Student: The target is an ester cyclase from Actinomycetes: MQKHDVDAVPDLRWEVKELLFDRDRIAVRAINYGTPVKEWLGVPPSGASFEIVEYAIYKVSDGRFVQMTALHDSAEMLRQLTAAR

The starting minibinder is: ELNQFGKKGRRKAHRALVKILTDTQNEIVQLRQKKEEELVAAGLDNEEGYAAMEAELTATRYAKFNERLAKVLAKLDREQAANGDDD

Co-folded model of the target and the binder:
């Protein structure tokens, strides 16, 4: 697990955009949003914000979360931070 | 199972799940920052220290998810029984 400098992105937040459930599964599309104010992922701050989609699937069994898988596009995050600045 | 509720119950379940996931995920982000600061201050910012921190955060995430889900399901079960009991 890589070290994360949360001070670099003080407004870091995760926001659900869509949630569906059926039977024992929950599927989510979320956005990771943040505006770095210090070097982050090797990129100097530019005032630019990132908005990166994350998809997650959860399993619930006997009223409890028992599994979670997630996918987000790390390459797109880096592209957003380096493209204009 | 999440399909056991009627239309009104499913809408309430949907809103509750959005809140549970949103609140818990963002709370874990803030908690990670605090625990990492503590880890660094203690001189434990090495591979073993970070692995233990992440395991603890994962356990906390599941505990928060499960506690909150249990409360919501119990409430929805009570409301479904009340709506189906006209006596």
């Amino acid at each position: 697990m890589q070290k994360h400098d949360v001070d670099a992105v003080p407004d870091l937040r995760w926001e659900v955009k869509e949630l569906l459930f059926d039977r024992d599964r929950i599927a989510v599309r979320a956005i990771n949003y943040g505006t770095p104010v210090k070097e982050w992922l090797g990129v100097p701050p530019s005032g630019a914000s990132f908005e990166i989609v994350e998809y997650a699937i959860y399993k619930v069994s006997d009223g409890r979360f028992v599994q979670m898988t997630a996918l987000h596009d790390s390459a797109e995050m880096l592209r957003q931070l380096t493209a204009a600045r | 199972e999440l399909n056991q509720f009627g239309k009104k119950g499913r809408r309430k379940a949907h809103r509750a799940l959005v809140k549970i996931l949103t609140d818990t995920q963002n709370e874990i982000v803030q908690l990670r920052q605090k625990k990492e600061e503590e880890l660094v201050a203690a001189g434990l910012d090495n591979e073993e220290g970070y692995a233990a921190m992440e395991a603890e955060l994962t356990a906390t995430r599941y505990a928060k998810f499960n506690e909150r889900l249990a409360k919501v399901l119990a409430k929805l079960d009570r409301e479904q029984a009340a709506n189906g009991d006209d006596d």

How does it sit?

Tutor: Every structure and binding outcome here is computed, not measured. The binder lays two helices across the target's strands. Helix 1 covers target Trp14, Val16, Leu19 and Phe21, while helix 2 meets target Val60, Phe65 and Met68. The binder's N-terminal loop rests by target Asp22 and Arg23. Each step edits the binder and is compared with the incumbent, the best design so far.

Student: True or false: Leu17→Arg + Leu69→Val would outperform the incumbent.

Tutor: False; it is predicted to do far worse, with no reliable placement on the target. Binder Leu17 normally lies against target Leu19, Phe21 and Ile26, and Leu69 against target Val60 and Phe65. Burying a charge and shortening a hydrophobic side chain could both hurt, but their effects aren't separated.

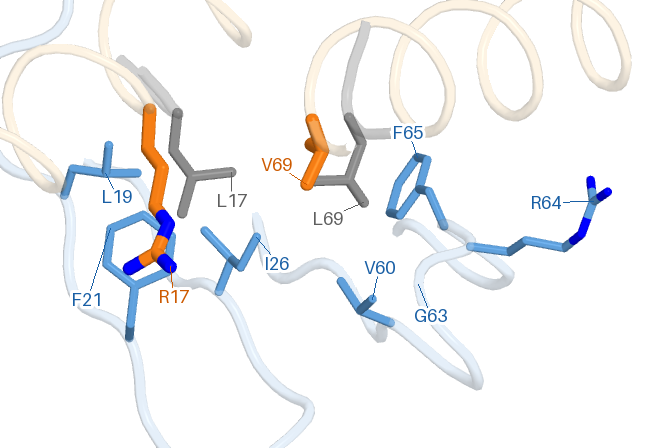
Leu17→Arg + Leu69→Val near target Leu19, Phe21, Val60 and Phe65, with old side chains gray, new ones orange and target residues blue. These views use one predicted model apiece and draw its polar contacts as dashes; a bond that most other predictions lack is treated as absent in the text.

Student: Is binding impaired by Leu2→Gln?

Tutor: No, predicted binding is preserved. Glutamine gives up leucine's contacts with target Phe21, Arg23 and Ile26, while binder Arg10 gains a hydrogen bond to target Phe21's backbone. These loop contacts seem replaceable. A tie leaves the incumbent in place.

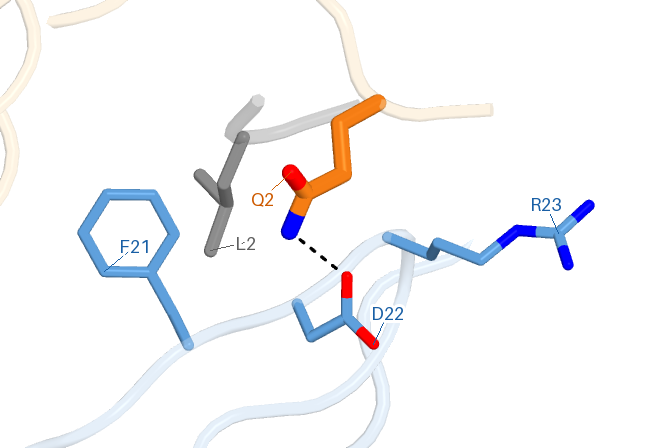
An overlay of Leu2→Gln beside target Phe21, Asp22 and Arg23.

Student: Does Leu21→Phe make a tighter or a looser binder?

Tutor: Looser, by prediction. Leucine sits among target Trp14, Tyr58 and Phe65. The ring also reaches target Leu19, Ile26 and Val28, but may crowd the site. Touching more residues needn't mean fitting better.

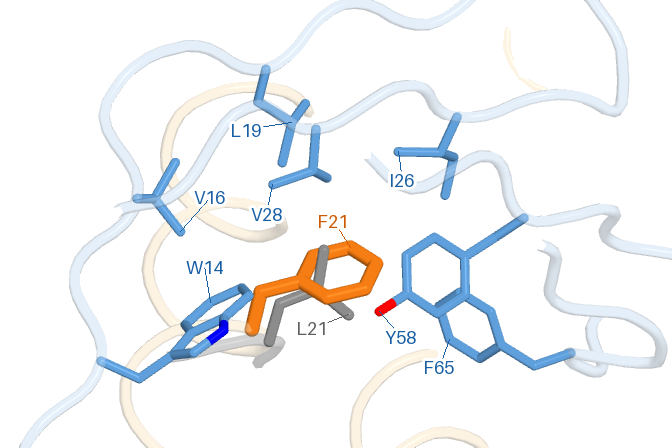
Leu21→Phe among target Trp14, Leu19, Tyr58 and Phe65.

Student: Should Phe65→Leu go into affinity maturation?

Tutor: Yes; it is predicted to boost binding and becomes the incumbent. Both side chains touch the target's own Phe65 and Met68, so the contacts alone don't explain it. Perhaps the smaller leucine fits more comfortably.

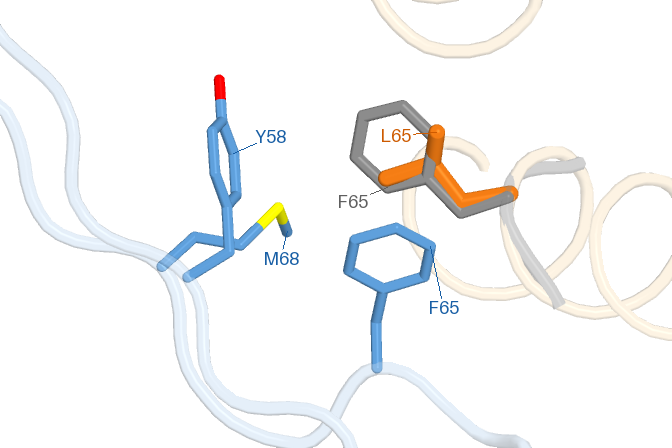
Binder Phe65→Leu beside target Tyr58, Phe65 and Met68.

Student: Is Arg10→Met predicted to bind more strongly?

Tutor: No, it appears comparable and isn't kept. Methionine leans on target Phe21 as arginine does, suggesting that the charge is dispensable.

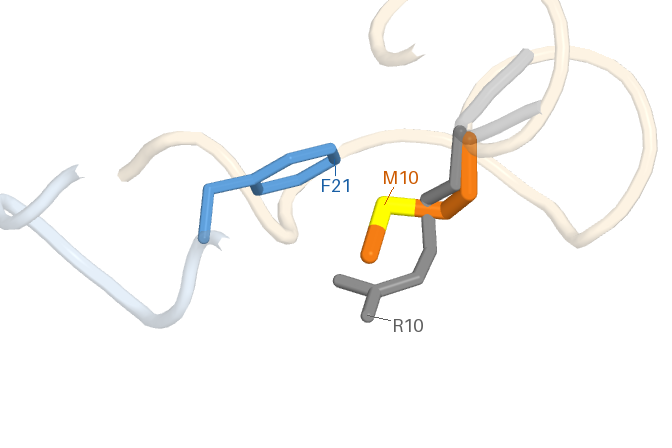
Arg10→Met beside target Phe21.

Student: What is the net effect of Arg10→Lys?

Tutor: None is predicted, so arginine stays. Lysine also meets target Phe21. All three residues offer a stretch of nonpolar chain, which may be all that ring needs from this position.

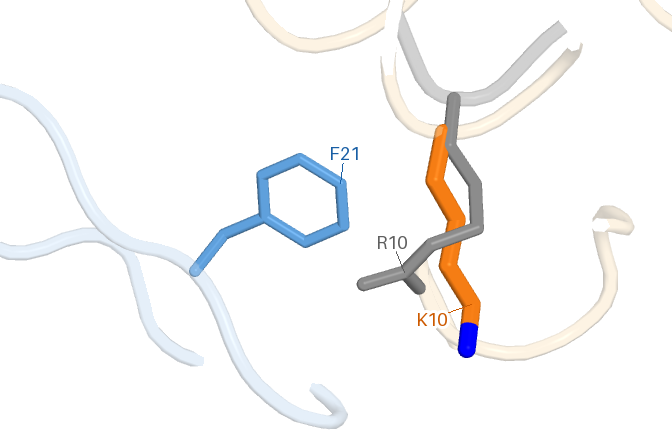
Arg10→Lys beside target Phe21.

Student: True or false: Glu1→Lys + Leu69→Gln would beat the incumbent.

Tutor: False; modelled binding is far worse, and no dependable bound arrangement emerges. Lysine removes a like-charge pairing with target Asp62, but glutamine brings a polar amide to where leucine covers target Val60 and Phe65. That second edit is the likelier culprit chemically, though it isn't isolated.

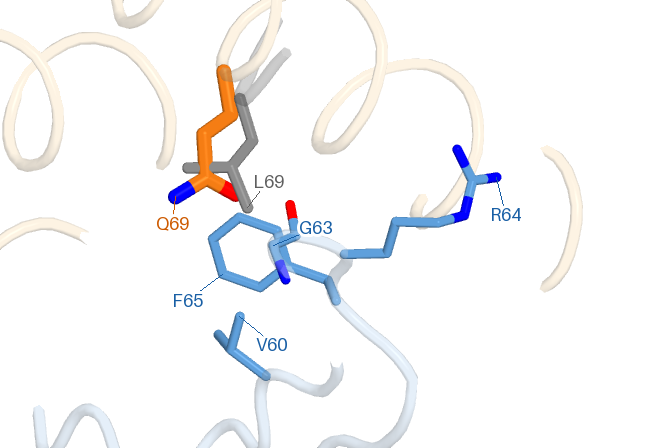
Leu69→Gln near target Val60, Gly63, Arg64 and Phe65.

Student: Does Asn66→Trp impair binding?

Tutor: Yes, severely in the prediction, leaving the binder's position uncertain. Asparagine rests against target Arg64 and hydrogen-bonds to the backbone of target Phe65. Tryptophan probably cannot reproduce that bond or fit so close to the strand.

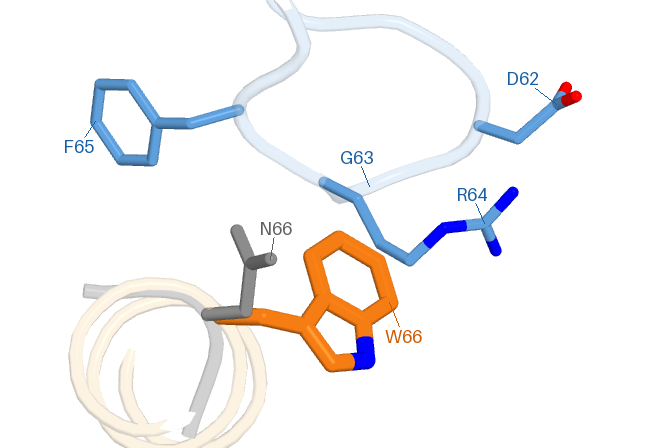
An overlay of Asn66→Trp near target Asp62, Gly63, Arg64 and Phe65.

Student: Is the Ala13→Leu variant tighter or looser?

Tutor: Tighter, as computed, and it becomes the incumbent. Alanine already touches target Phe21, and leucine plausibly covers more of that ring. Binder Leu2 also gains contact with target Arg23.

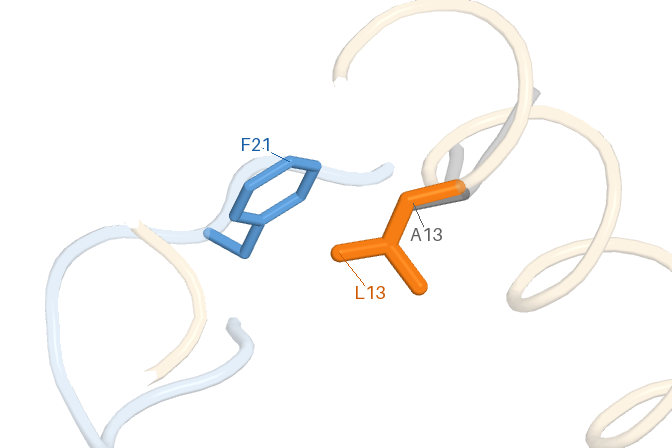
Ala13→Leu beside target Phe21.

Student: Does Leu65→Ala belong in affinity maturation?

Tutor: It's optional; predicted binding is unaffected, and leucine stays. Alanine keeps target Phe65 but loses Met68, while new contacts form elsewhere with target Val60 and His4. This fits the idea that binder position 65 needs little bulk.

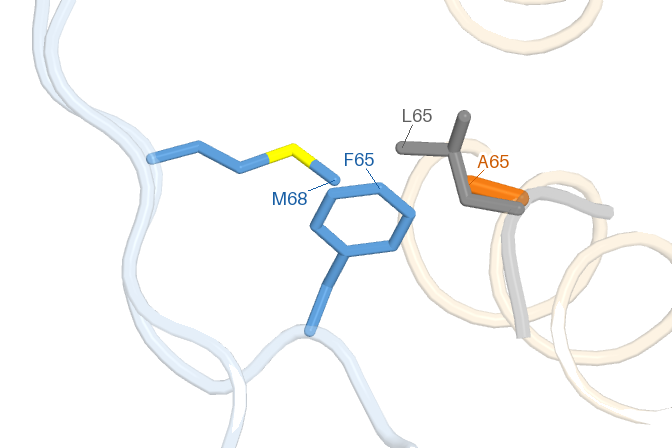
Binder Leu65→Ala beside target Phe65 and Met68.

Student: Is Glu54→Asp expected to strengthen binding?

Tutor: No, it looks comparable and isn't adopted. Neither residue makes lasting contact with the target from this part of helix 2, and the charge is unchanged.

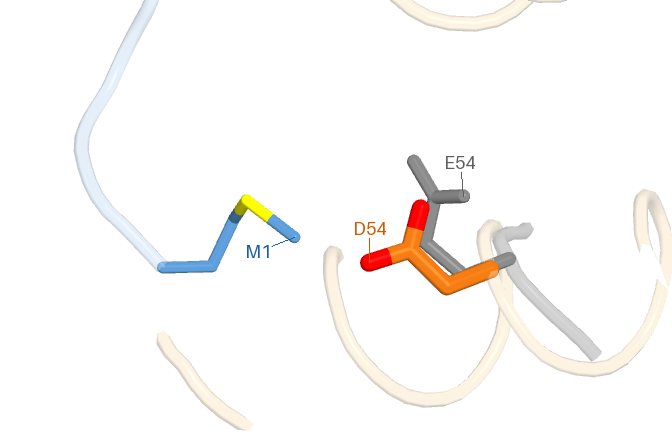
Glu54→Asp with target Met1.

Student: What net effect does Leu69→Phe have?

Tutor: No net change is computed, so leucine remains. Phenylalanine retains target Val60, Gly63 and Phe65 and adds Arg64. This patch apparently accepts a larger hydrophobic group without rewarding it.

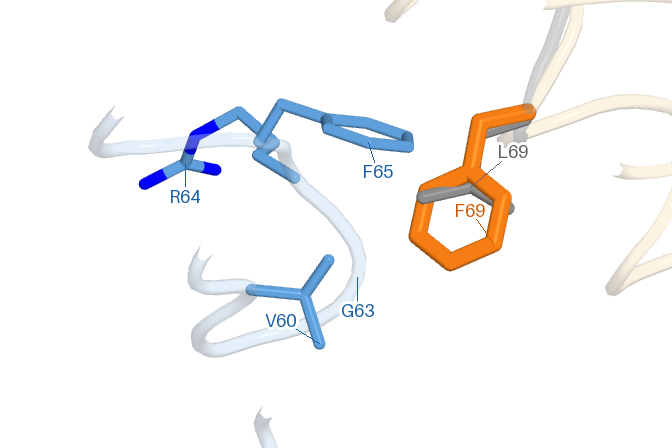
Leu69→Phe near target Val60, Gly63, Arg64 and Phe65.

Student: True or false: Glu1→Ser would outperform the incumbent.

Tutor: False; a tie is predicted, and glutamate stays. It hydrogen-bonds to the backbone of target Arg23, Asp62 and Gly63, whereas serine only grazes Arg23. Relief from Asp62's nearby negative charge may offset the lost bonds.

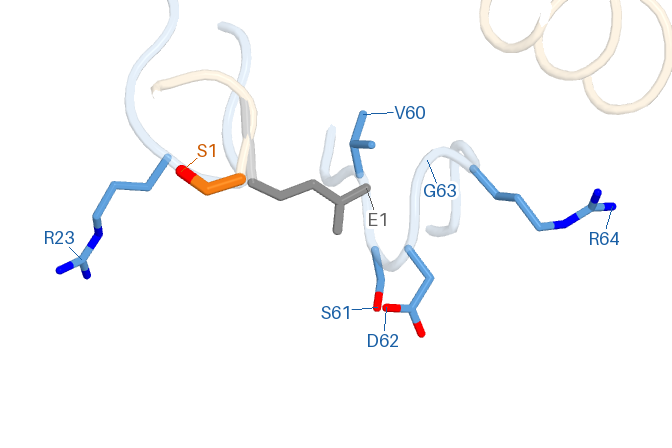
Glu1→Ser near target Arg23, Ser61, Asp62 and Gly63.

Student: Is binding impaired by Glu1→Asn + Leu17→Val?

Tutor: Yes, according to the prediction. Asparagine finds no stable partner, and binder Leu2 and Asn3 lose hydrogen bonds. Valine keeps target Leu19 and Phe21 but no longer reaches Ile26. Since binder position 1 tolerates serine, valine is the stronger suspect.

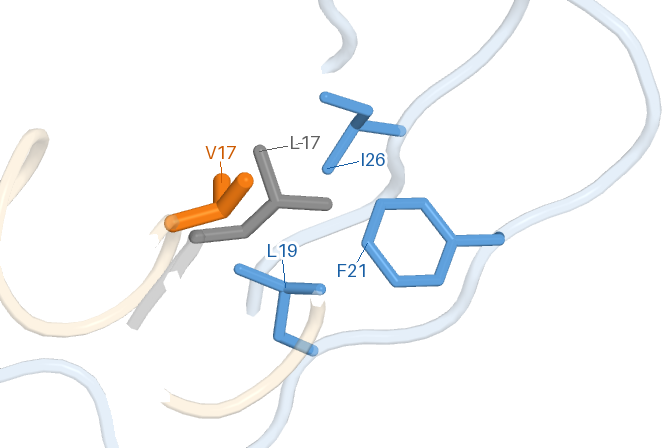
Leu17→Val beside target Leu19, Phe21 and Ile26.

Student: Is His14→Tyr + Leu17→Val tighter or looser than the incumbent?

Tutor: Looser, as modelled. Tyrosine touches target Leu19 and Phe21 but lacks histidine's bond to the Leu19 backbone, and valine again misses target Ile26. The shared edit suggests that binder position 17 needs leucine's reach, although valine never appears alone.

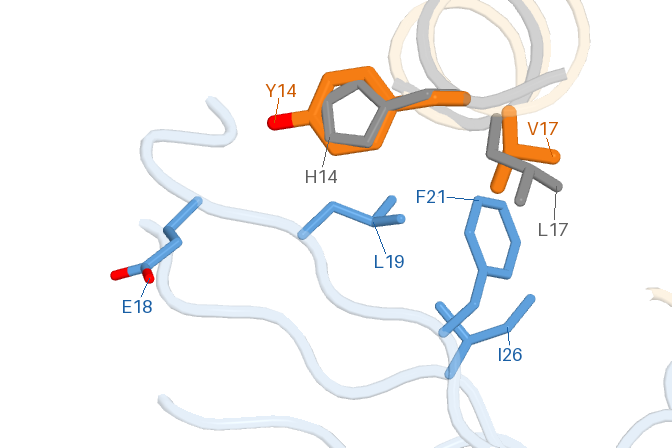
His14→Tyr + Leu17→Val near target Glu18, Leu19, Phe21 and Ile26.

Student: Should Glu36→Arg go into affinity maturation?

Tutor: Optional; computed binding seems unaffected, and the incumbent stands. Either side chain touches target Val6, a nonpolar contact presumably indifferent to charge. A new hydrogen bond from binder Arg61 to target Tyr58 brings no evident benefit.

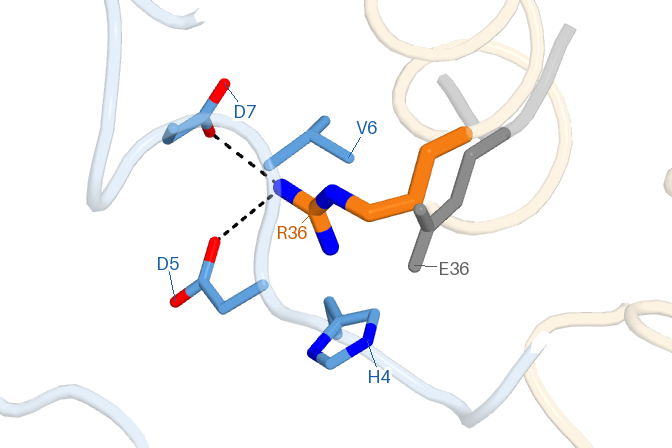
Glu36→Arg near target His4, Asp5, Val6 and Asp7.

Student: Is Glu1→Trp predicted to bind more strongly?

Tutor: No, it is expected to bind more weakly. Tryptophan keeps the backbone bond with target Arg23 and touches Gly63, but loses the bonds to target Asp62 and Gly63. Serine loses those harmlessly, so the ring's bulk may be disturbing the loop; binder Asn3 also stops resting against target Arg23.

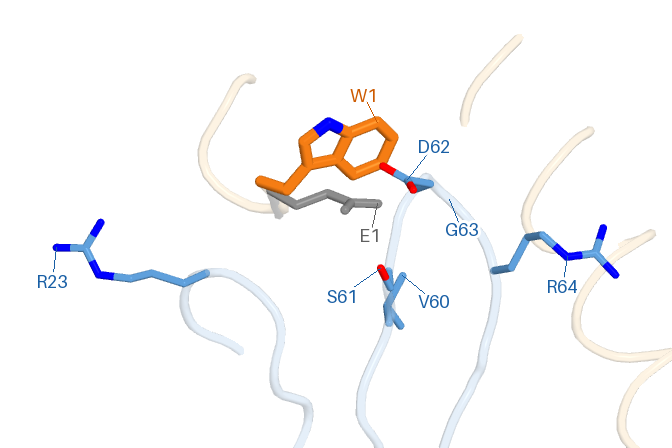
Glu1→Trp near target Arg23, Ser61, Asp62 and Gly63.

Student: What is the net effect of Asn26→Thr + Val29→Ile?

Tutor: A predicted gain, and both edits are kept. Threonine preserves the hydrogen bond to target Trp14's backbone while its packing shifts to Arg13. Isoleucine extends valine's contact with target Leu12 to Arg13 and Trp14. Binder Thr22 and Gln30 also gain bonds to the backbone of target Val16 and Leu12, respectively. Helix 1 seems to settle more closely along the strand, though neither edit can take sole credit.

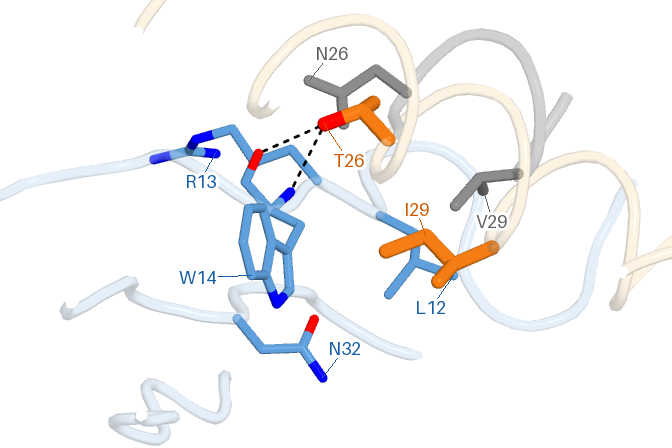
Asn26→Thr + Val29→Ile near target Leu12, Arg13, Trp14 and Asn32.

Student: Which design ranks highest overall?

Tutor: The one carrying Ala13→Leu + Asn26→Thr + Val29→Ile + Phe65→Leu. Its predicted binding is far better than the start's, and its interface is modelled with confidence.

Its sequence is: ELNQFGKKGRRKLHRALVKILTDTQTEIIQLRQKKEEELVAAGLDNEEGYAAMEAELTATRYAKLNERLAKVLAKLDREQAANGDDD

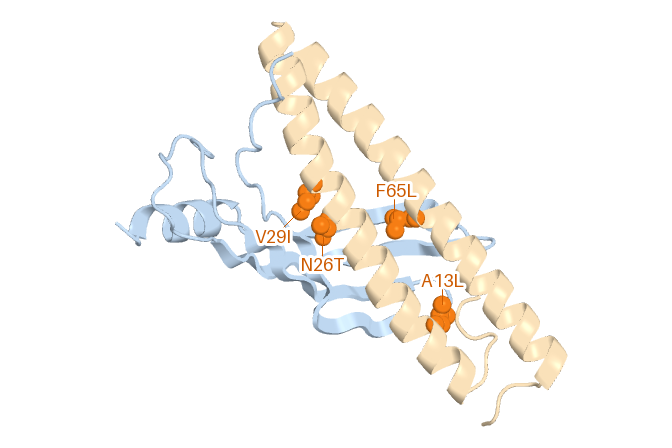
The whole final complex, with the target pale blue, the binder pale orange and side chains that differ from the start as orange spheres.

Student: So what does this target want from a binder?

Tutor: The predictions favor well-sized hydrophobic side chains over its strands. On the binder, that means Leu13 and Leu17 around target Phe21, Leu21 by target Tyr58 and Phe65, and leucine or phenylalanine at 69 over target Val60. Binder position 65 does well with leucine or alanine.

They also favor compact polar residues that hydrogen-bond to the target's backbone, such as binder Asn66, probably His14, and Thr26 paired with the nonpolar Ile29. Binder positions 2, 10, 36 and 54 tolerate the replacements tried.

They disfavor large aromatic rings at binder positions 1, 21, 65 and 66. On the less certain evidence of paired edits, also avoid shorter, polar or charged side chains at 17 and 69.